A tyrosine on a helix of the target, a bacterial DUF4031 domain-containing protein, lies where the starting nanobody's CDR1 and CDR3 loops meet. Every structure and binding change here is computed by a model that evaluates predicted interfaces, and none is measured.

Target sequence: MAVYVDPIFDHGEKGLWCHLTGESMEELHTFAKQLGLRRIWFQPKSIPHYDLNPYLRQLAVENGAIPLSRKEFVKKVREMKAQWGE

Starting nanobody: QVQLQESGGGLVQPGGSLRLSCAASGFTFSDAYMSWVRQAPGEGREWVSGIDPGGDSTDYADSVKGRFTIARDNVKNTLYLLMDSLKSDDTAVYYCAKFSTINGRVPPDAKPSWGQGTQVTVSS

Co-folded model of the target and the binder:
């Protein structure tokens, strides 16, 4: 089971966020719940993910989330979507 | 009223060191998650480092890991950034940022309060 985070980016008025995603949606939602995120915050389109502020990113990494560069993160998501699409 | 005042910036040569400070008032400093964020000319803000309210847990952007150290003094209500092995790419205005906590946690939708910034210039 693996969940991933990318770097924190400036999203203008939306603030500073990174993305949390996972190899399966069940594992992603379970991990997010342990961080105190509510299921309603899940964003299923584009990259299925939760947004994390810097505090939550730090907590996620401490609890086993794998930090990836943006390039690595995009590649990982493409690989996972190919597997899910079958 | 939240007030954050950065200091300690300046001109240094590559490989040099600086210590930035952020004096905080108008809130309970020991209850806040604190961060350093920097902005180079013409660019967006780049998150640099963060530290939990108690100071026990820290995090860093990959670009500064191993070179920068975040620290806090909850008696003096001051946040620090110790910068070593400075590179030209570290040239930026550095801001401290305060995230409020509720029950010891930063809410997912929290927005930071910002300081005024201090300029760091790394050039030979």
């Amino acid at each position: 089971m693996a969940v991933y985070v990318d770097p924190i980016f400036d999203h203008g008025e939306k603030g500073l966020w990174c993305h949390l995603t996972g190899e399966s949606m069940e594992e992603l939602h379970t991990f997010a719940k342990q961080l105190g995120l509510r299921r309603i915050w899940f964003q299923p389109k584009s990259i299925p993910h939760y947004d994390l502020n810097p505090y939550l990113r730090q907590l996620a990494v401490e609890n086993g989330a794998i930090p990836l560069s943006r390039k690595e993160f995009v590649k990982k998501v493409r690989e996972m979507k190919a597997q899910w699409g079958e | 009223q939240v007030q954050l005042q950065e200091s300690g910036g300046g001109l240094v040569q590559p490989g040099g060191s600086l210590r930035l400070s952020c004096a905080a008032s108008g809130f309970t400093f020991s209850d806040a998650y604190m961060s350093w964020v920097r902005q180079a000319p013409g660019e967006g803000r780049e998150w640099v480092s963060g530290i939990d309210p108690g100071g026990d847990s820290t995090d860093y952007a990959d670009s500064v890991k191993g070179r920068f150290t975040i620290a806090r003094d909850n008696v003096k209500n001051t946040l620090y950034l110790l910068m070593d092995s400075l590179k030209s790419d570290d040239t930026a205005v550095y801001y401290c940022a305060k995230f409020s906590t509720i029950n010891g946690r930063v809410p997912p939708d929290a927005k930071p309060s910002w300081g005024q910034g201090t300029q760091v210039t790394v050039s030979s």

That tyrosine is Tyr55, in a helical stretch of the target that also presents Pro54, Leu56, Arg57, Gln58 and Glu62. The binder's CDR2 faces the last three, while CDR3 reaches a hydrophobic patch formed by target Leu37, Trp41 and Leu56. In the binder's framework, Arg45 pairs with target Asp10, and Trp47 rests on target Ile8 and Pro54. Each candidate makes one binder mutation in the current lead, initially this nanobody, and is compared with that lead.

The first candidate is Y33M in CDR1, where the tyrosine lies against target Pro54, Tyr55 and Gln58 and hydrogen-bonds to Gln58. The mutation is predicted to weaken binding greatly, and Tyr33 stays. The methionine variant cannot be placed reliably, so its contacts are unknown. A flexible thioether is probably a poor substitute for a ring that supplies both a broad surface and a hydroxyl.

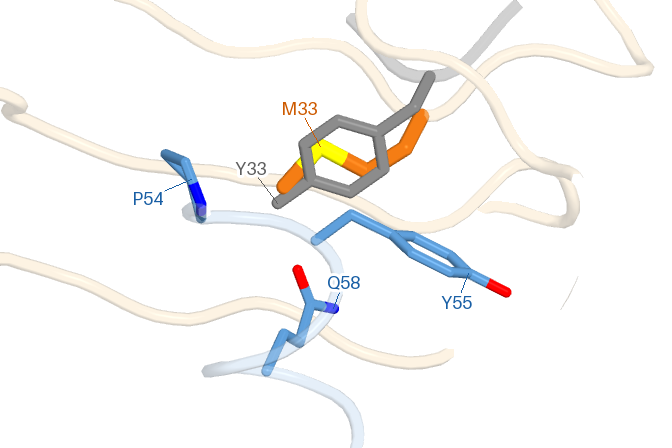
Y33M beside target Pro54, Tyr55 and Gln58, with the old side chain gray, the new one orange and target residues blue. Dashes in these pictures mark polar contacts in a single prediction; some don't hold up in repeat predictions, and the text doesn't count them.

D59H changes a CDR2 aspartate that forms a salt bridge with target Arg57 and touches Gln58. Predicted affinity is lower, and the mutation is dropped. Histidine keeps the Gln58 contact but loses the salt bridge. Binder Val37 gains target Leu16, while binder Tyr33 loses its packing against Pro54 and Gln58 along with its hydrogen bond. The cost could come from the missing charge pair or from the disturbance at Tyr33.

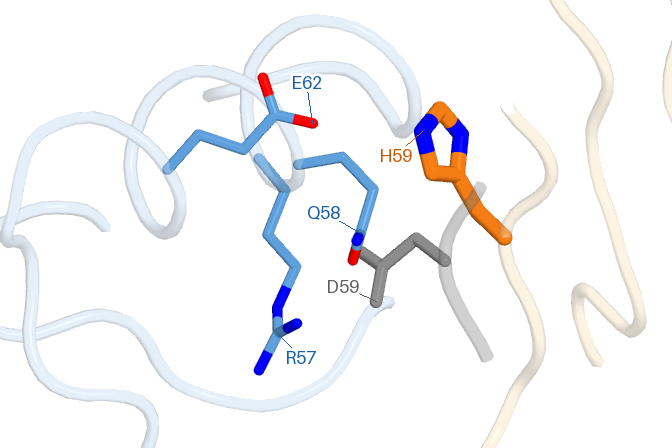
D59H with target Arg57, Gln58 and Glu62.

In CDR3, R105W replaces an arginine that hydrogen-bonds to the backbone of target Leu35 and leans on Tyr55. Predicted affinity is about the same, so Arg105 remains. Tryptophan gives up that bond but contacts target Gly36, Trp41, Tyr55 and Leu56, and the backbone of binder Gly104 gains a hydrogen bond to Tyr55. The gains and the loss seem to cancel.

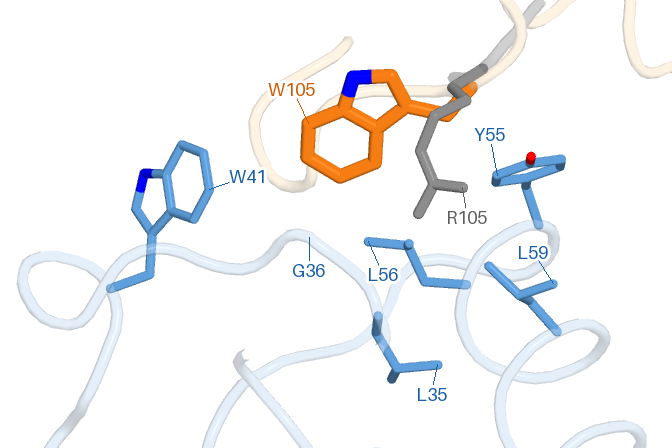
R105W among target Leu35, Gly36, Trp41, Tyr55 and Leu56.

Next is V106I, which adds one carbon to a CDR3 valine resting on target Tyr55. This candidate is expected to be a weaker binder and is set aside. Its modelled position is too uncertain to yield contacts. Space beside Tyr55 may be tight, but that is a guess.

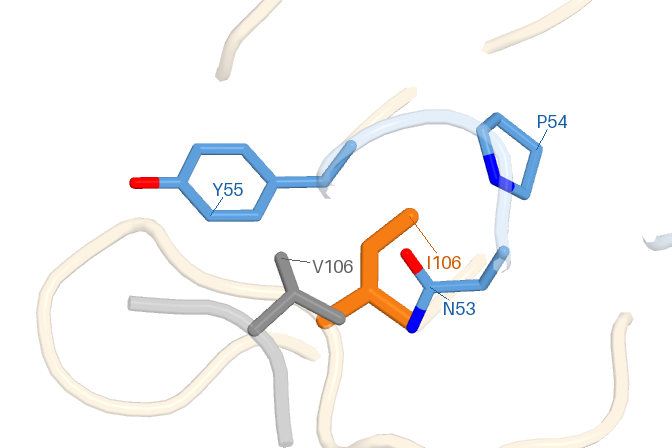
V106I near target Asn53, Pro54 and Tyr55.

D52L alters a CDR2 aspartate that hydrogen-bonds to target Gln58 and sits close to the negative charge of target Glu62. The mutation is predicted to strengthen binding, and this candidate becomes the current lead. Leucine settles against target Tyr55 and Gln58, and binder Asp109 picks up a contact with target Trp41. Removing the repulsion and adding nonpolar surface probably outweigh the lost hydrogen bond, though the two effects cannot be separated.

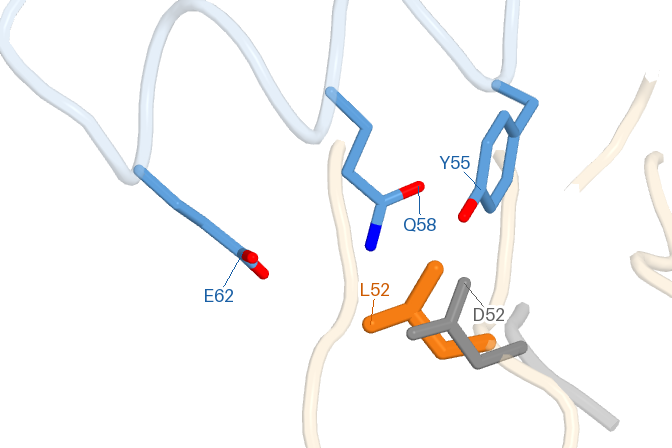
D52L with target Tyr55, Gln58 and Glu62.

Also in CDR2, S57Y replaces a serine whose side chain hydrogen-bonds to target Gln58 and Glu62, and whose backbone bonds to Gln58. Predicted affinity is much lower, so the serine is kept. No dependable arrangement emerges for the tyrosine variant. Both residues carry a hydroxyl, but tyrosine holds it much farther from the backbone, plausibly beyond the reach of the same partners.

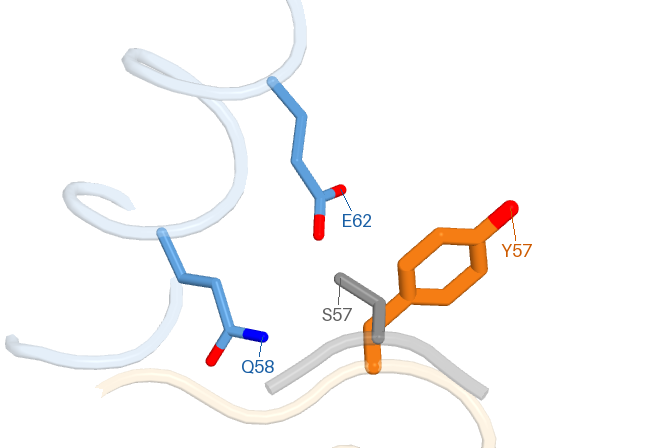
S57Y beside target Gln58 and Glu62.

F99I exchanges a CDR3 ring that touches target Pro54 for a branched aliphatic side chain. Predicted binding is essentially unchanged, and the current lead stands. Isoleucine contacts target Asn53 and Tyr55 instead. Binder Arg45, Gly50 and Thr101 gain contacts with target Leu16, Gln58 and Tyr55, respectively, while binder Arg105 loses Leu35 and Tyr55 and binder Asp109 loses Trp41. The interface appears to rearrange without net benefit.

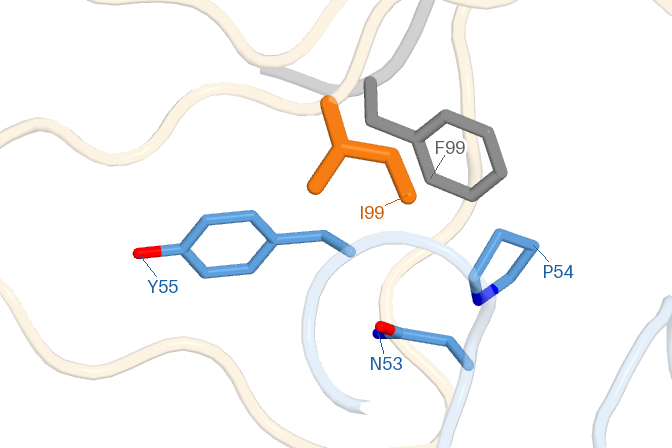
F99I with target Asn53, Pro54 and Tyr55.

D59R reverses the charge of the CDR2 aspartate that pairs with target Arg57 and lies against Gln58. Predicted affinity stays about level, and Asp59 is retained. The arginine brings a like charge near Arg57 but contacts target Gln58 and Val61, so its longer chain may compensate through packing. The salt bridge thus looks dispensable, which suggests that the histidine variant suffered at least partly from unsettling binder Tyr33.

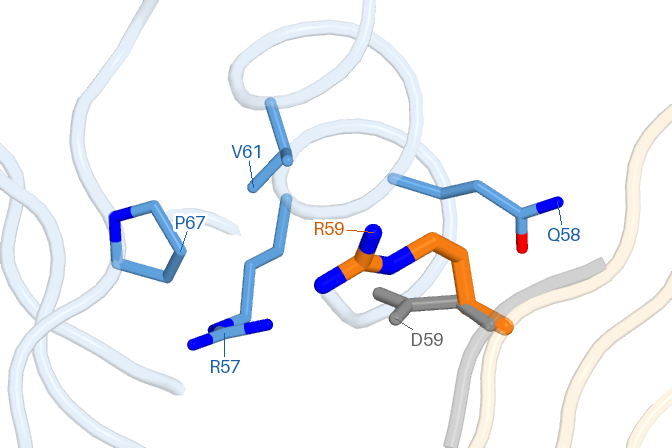
D59R near target Arg57, Gln58, Val61 and Pro67.

P108Y changes a CDR3 proline that, in the current lead, touches target Leu37 and Leu56 and makes a backbone hydrogen bond to Asn53. The candidate is expected to be a stronger binder and takes over as the current lead. Tyrosine keeps the Asn53 bond, contacts target Trp17, Leu37 and Trp41, and hydrogen-bonds to the backbone of target Asp51. Binder Asp109 loses its Trp41 contact. The larger ring likely fills this tryptophan-lined patch more fully than proline does.

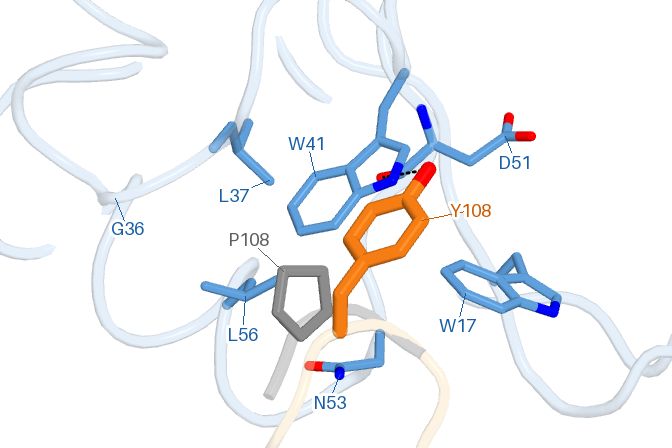
P108Y among target Trp17, Leu37, Trp41, Asp51, Asn53 and Leu56.

Y108M then replaces that tyrosine, with its packing against target Trp17, Leu37 and Trp41 and its bonds to Asp51 and Asn53. The mutation is predicted to weaken binding and is not carried forward. Methionine reaches both tryptophans and target Leu56 and retains the backbone bond to Asn53, but loses Leu37 and the Asp51 bond. Either the ring or its hydroxyl could account for the difference.

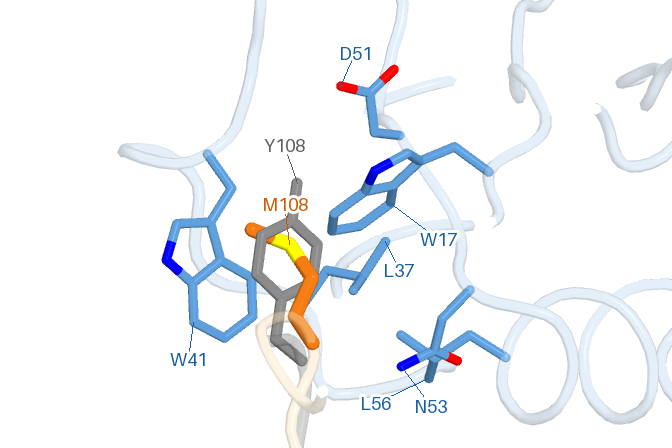
Y108M with target Trp17, Leu37, Trp41, Asp51, Asn53 and Leu56.

S57Y comes up again, now with Tyr108 in the binder and the CDR2 serine still bonded to target Gln58 and Glu62. This candidate is expected to be a far weaker binder and is discarded. Here the contacts can be read: tyrosine preserves the backbone bond to Gln58 and lies against Glu62, but both side-chain hydrogen bonds are gone. Packing on the glutamate appears to be a poor exchange for them.

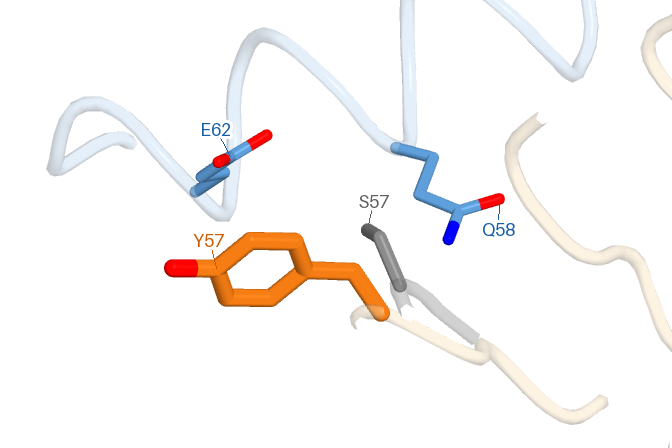
S57Y shown with target Gln58 and Glu62.

Y108F removes only the hydroxyl from the CDR3 tyrosine, which bonds to the backbone of target Asp51 while its ring meets Trp17, Leu37 and Trp41. Predicted affinity hardly moves, so Tyr108 stays. Phenylalanine holds those ring contacts and the backbone bond to target Asn53, and it touches Asp51 without a hydrogen bond. Taken with the proline and methionine results, this points to the aromatic ring as the useful feature.

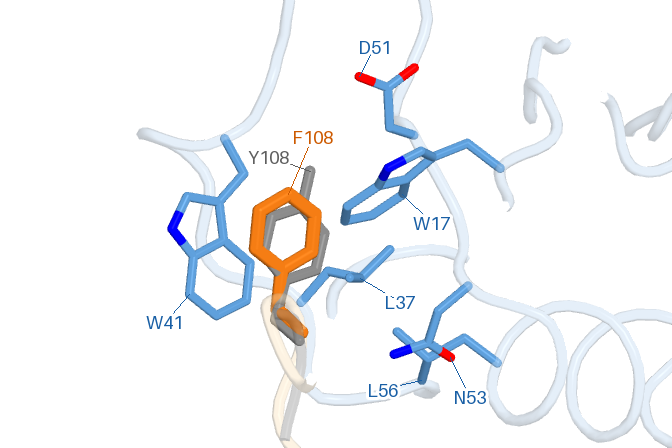
Y108F amid target Trp17, Leu37, Trp41, Asp51 and Asn53.

Y33W enlarges the CDR1 ring that covers target Pro54, Tyr55 and Gln58 and, in the current lead, hydrogen-bonds to both Gln58 and the Pro54 backbone. Predicted affinity is lower, and the tyrosine is kept. Tryptophan touches the same three residues and still bonds to Gln58, but not to Pro54. Binder Leu52 loses target Gln58 and binder Phe99 loses target Pro54, although binder Val37 gains target Leu16. The extra bulk may displace its neighbours. Since methionine also fares poorly, the position seems to suit tyrosine's particular size and shape.

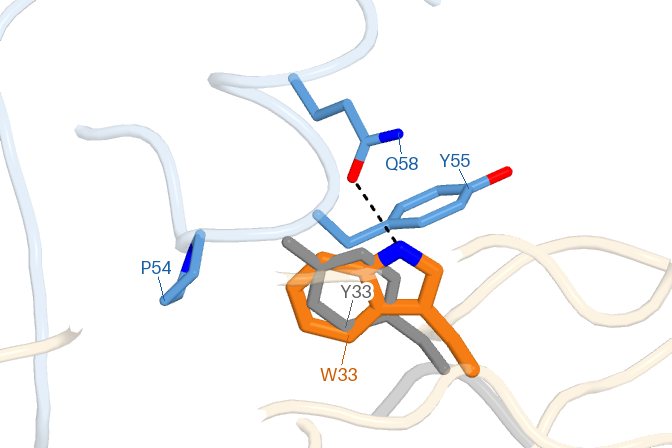
Y33W beside target Pro54, Tyr55 and Gln58.

F99W enlarges the CDR3 ring that rests on target Pro54. The mutation is predicted to strengthen binding and joins the current lead. Tryptophan has the same partner, Pro54, so the contacts alone do not explain the gain. A broader aromatic face may cover the proline better, whereas isoleucine apparently broke even by shifting to other contacts.

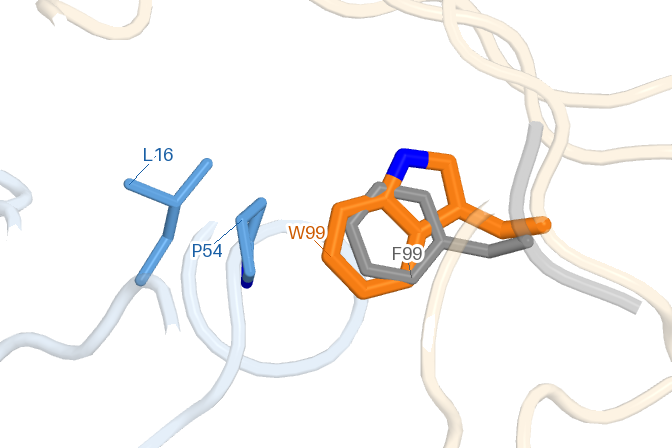
F99W with target Leu16 and Pro54.

S100P changes the adjacent CDR3 serine, which has no consistent contact with the target. Predicted affinity is similar, and the mutation is not adopted. Proline finds no lasting partner either, though binder Tyr108 gains packing against target Asp51. The loop seems to tolerate a stiffer backbone here without profiting from it.

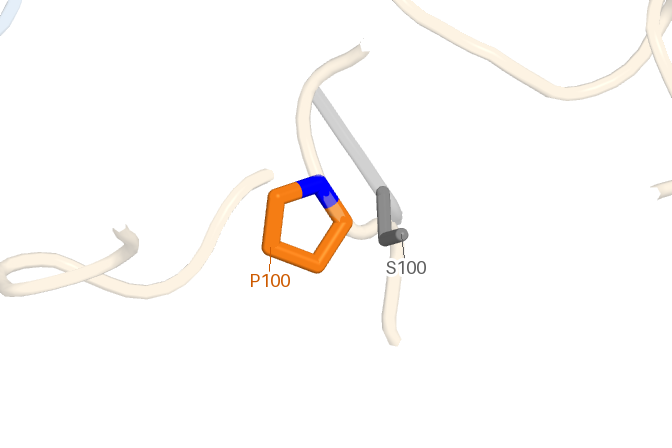
S100P, with no target residue near enough to be drawn.

T58S removes a methyl group from a CDR2 threonine that only grazes target Gln58. The candidate is expected to bind about as well, and Thr58 remains. Serine's contact is just as marginal, and binder Tyr108 loses its hydrogen bond to the backbone of target Asp51. As with Y108F, that bond appears to contribute little.

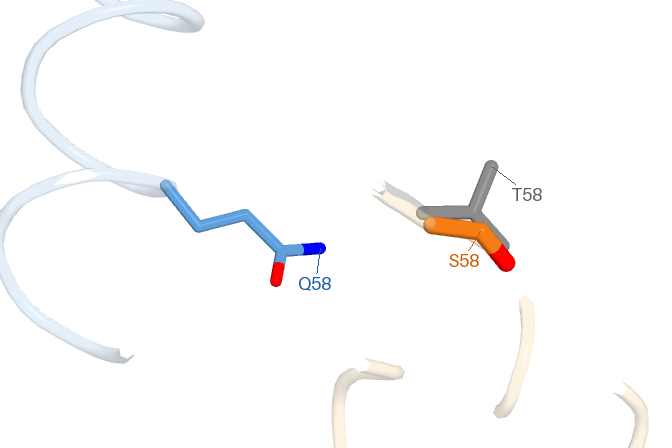
T58S beside target Gln58.

S57D puts a carboxylate in place of the CDR2 hydroxyl that bonds to target Gln58 and Glu62. Predicted affinity is lower, and the current lead holds. Aspartate keeps the backbone bond to Gln58 but loses both side-chain bonds and sits against the like-charged Glu62. Binder Tyr33 also loses its packing against Gln58. Repulsion probably contributes, but what aspartate and tyrosine share is the loss of serine's hydrogen bonds.

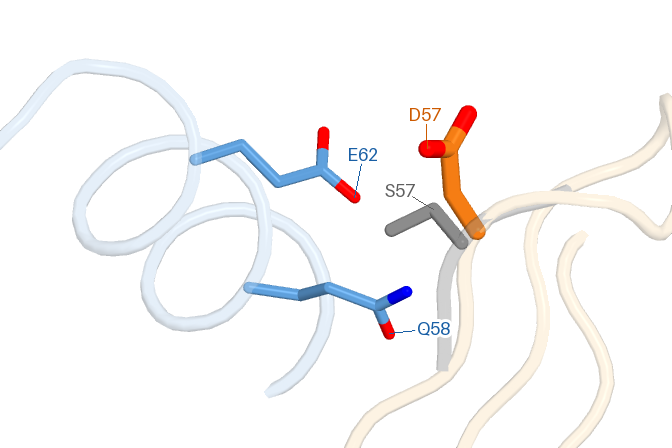
S57D with target Gln58 and Glu62.

The best design overall carries D52L, P108Y and F99W. Its predicted affinity is much higher than that of the starting nanobody, and its interface is modelled with confidence.

Final nanobody: QVQLQESGGGLVQPGGSLRLSCAASGFTFSDAYMSWVRQAPGEGREWVSGILPGGDSTDYADSVKGRFTIARDNVKNTLYLLMDSLKSDDTAVYYCAKWSTINGRVPYDAKPSWGQGTQVTVSS

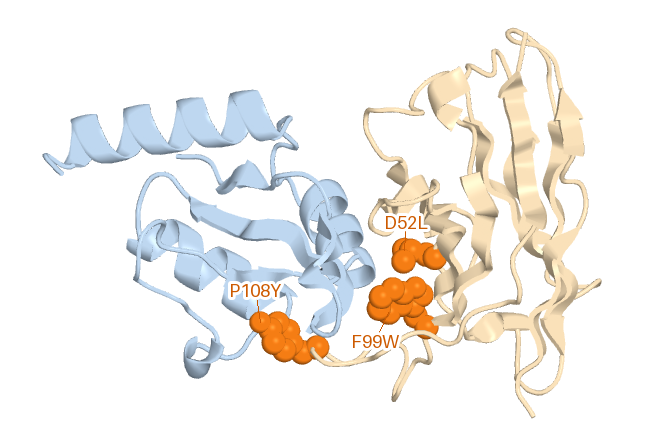
The whole final complex, with the target pale blue, the binder pale orange and the side chains changed by D52L, F99W and P108Y as orange spheres.

Against this target, the predictions favor aromatic and nonpolar packing alongside a few closely fitted polar contacts. Binder position 108 does best with an aromatic ring against target Trp17, Leu37 and Trp41, and tyrosine and phenylalanine serve about equally. Along the target helix, the preferred binder residues are tryptophan at 99 over Pro54, tyrosine at 33 across Pro54, Tyr55 and Gln58, and leucine at 52 against Tyr55 and, in the final model, Leu59. Binder position 57 favors a small serine that can bond to both Gln58 and Glu62 of the target. The contacts of binder Arg45, Trp47 and Pro107 persist, but no mutation tests their value.

There is more latitude at binder positions 58, 100 and 105, where the substitutions tried are neutral, and at 59, which accepts arginine but not histidine. The predictions argue against acidic side chains at binder 52 or 57 near target Glu62, tyrosine at 57, methionine in place of the rings at 33 or 108, and the added bulk of tryptophan at 33 or isoleucine at 106.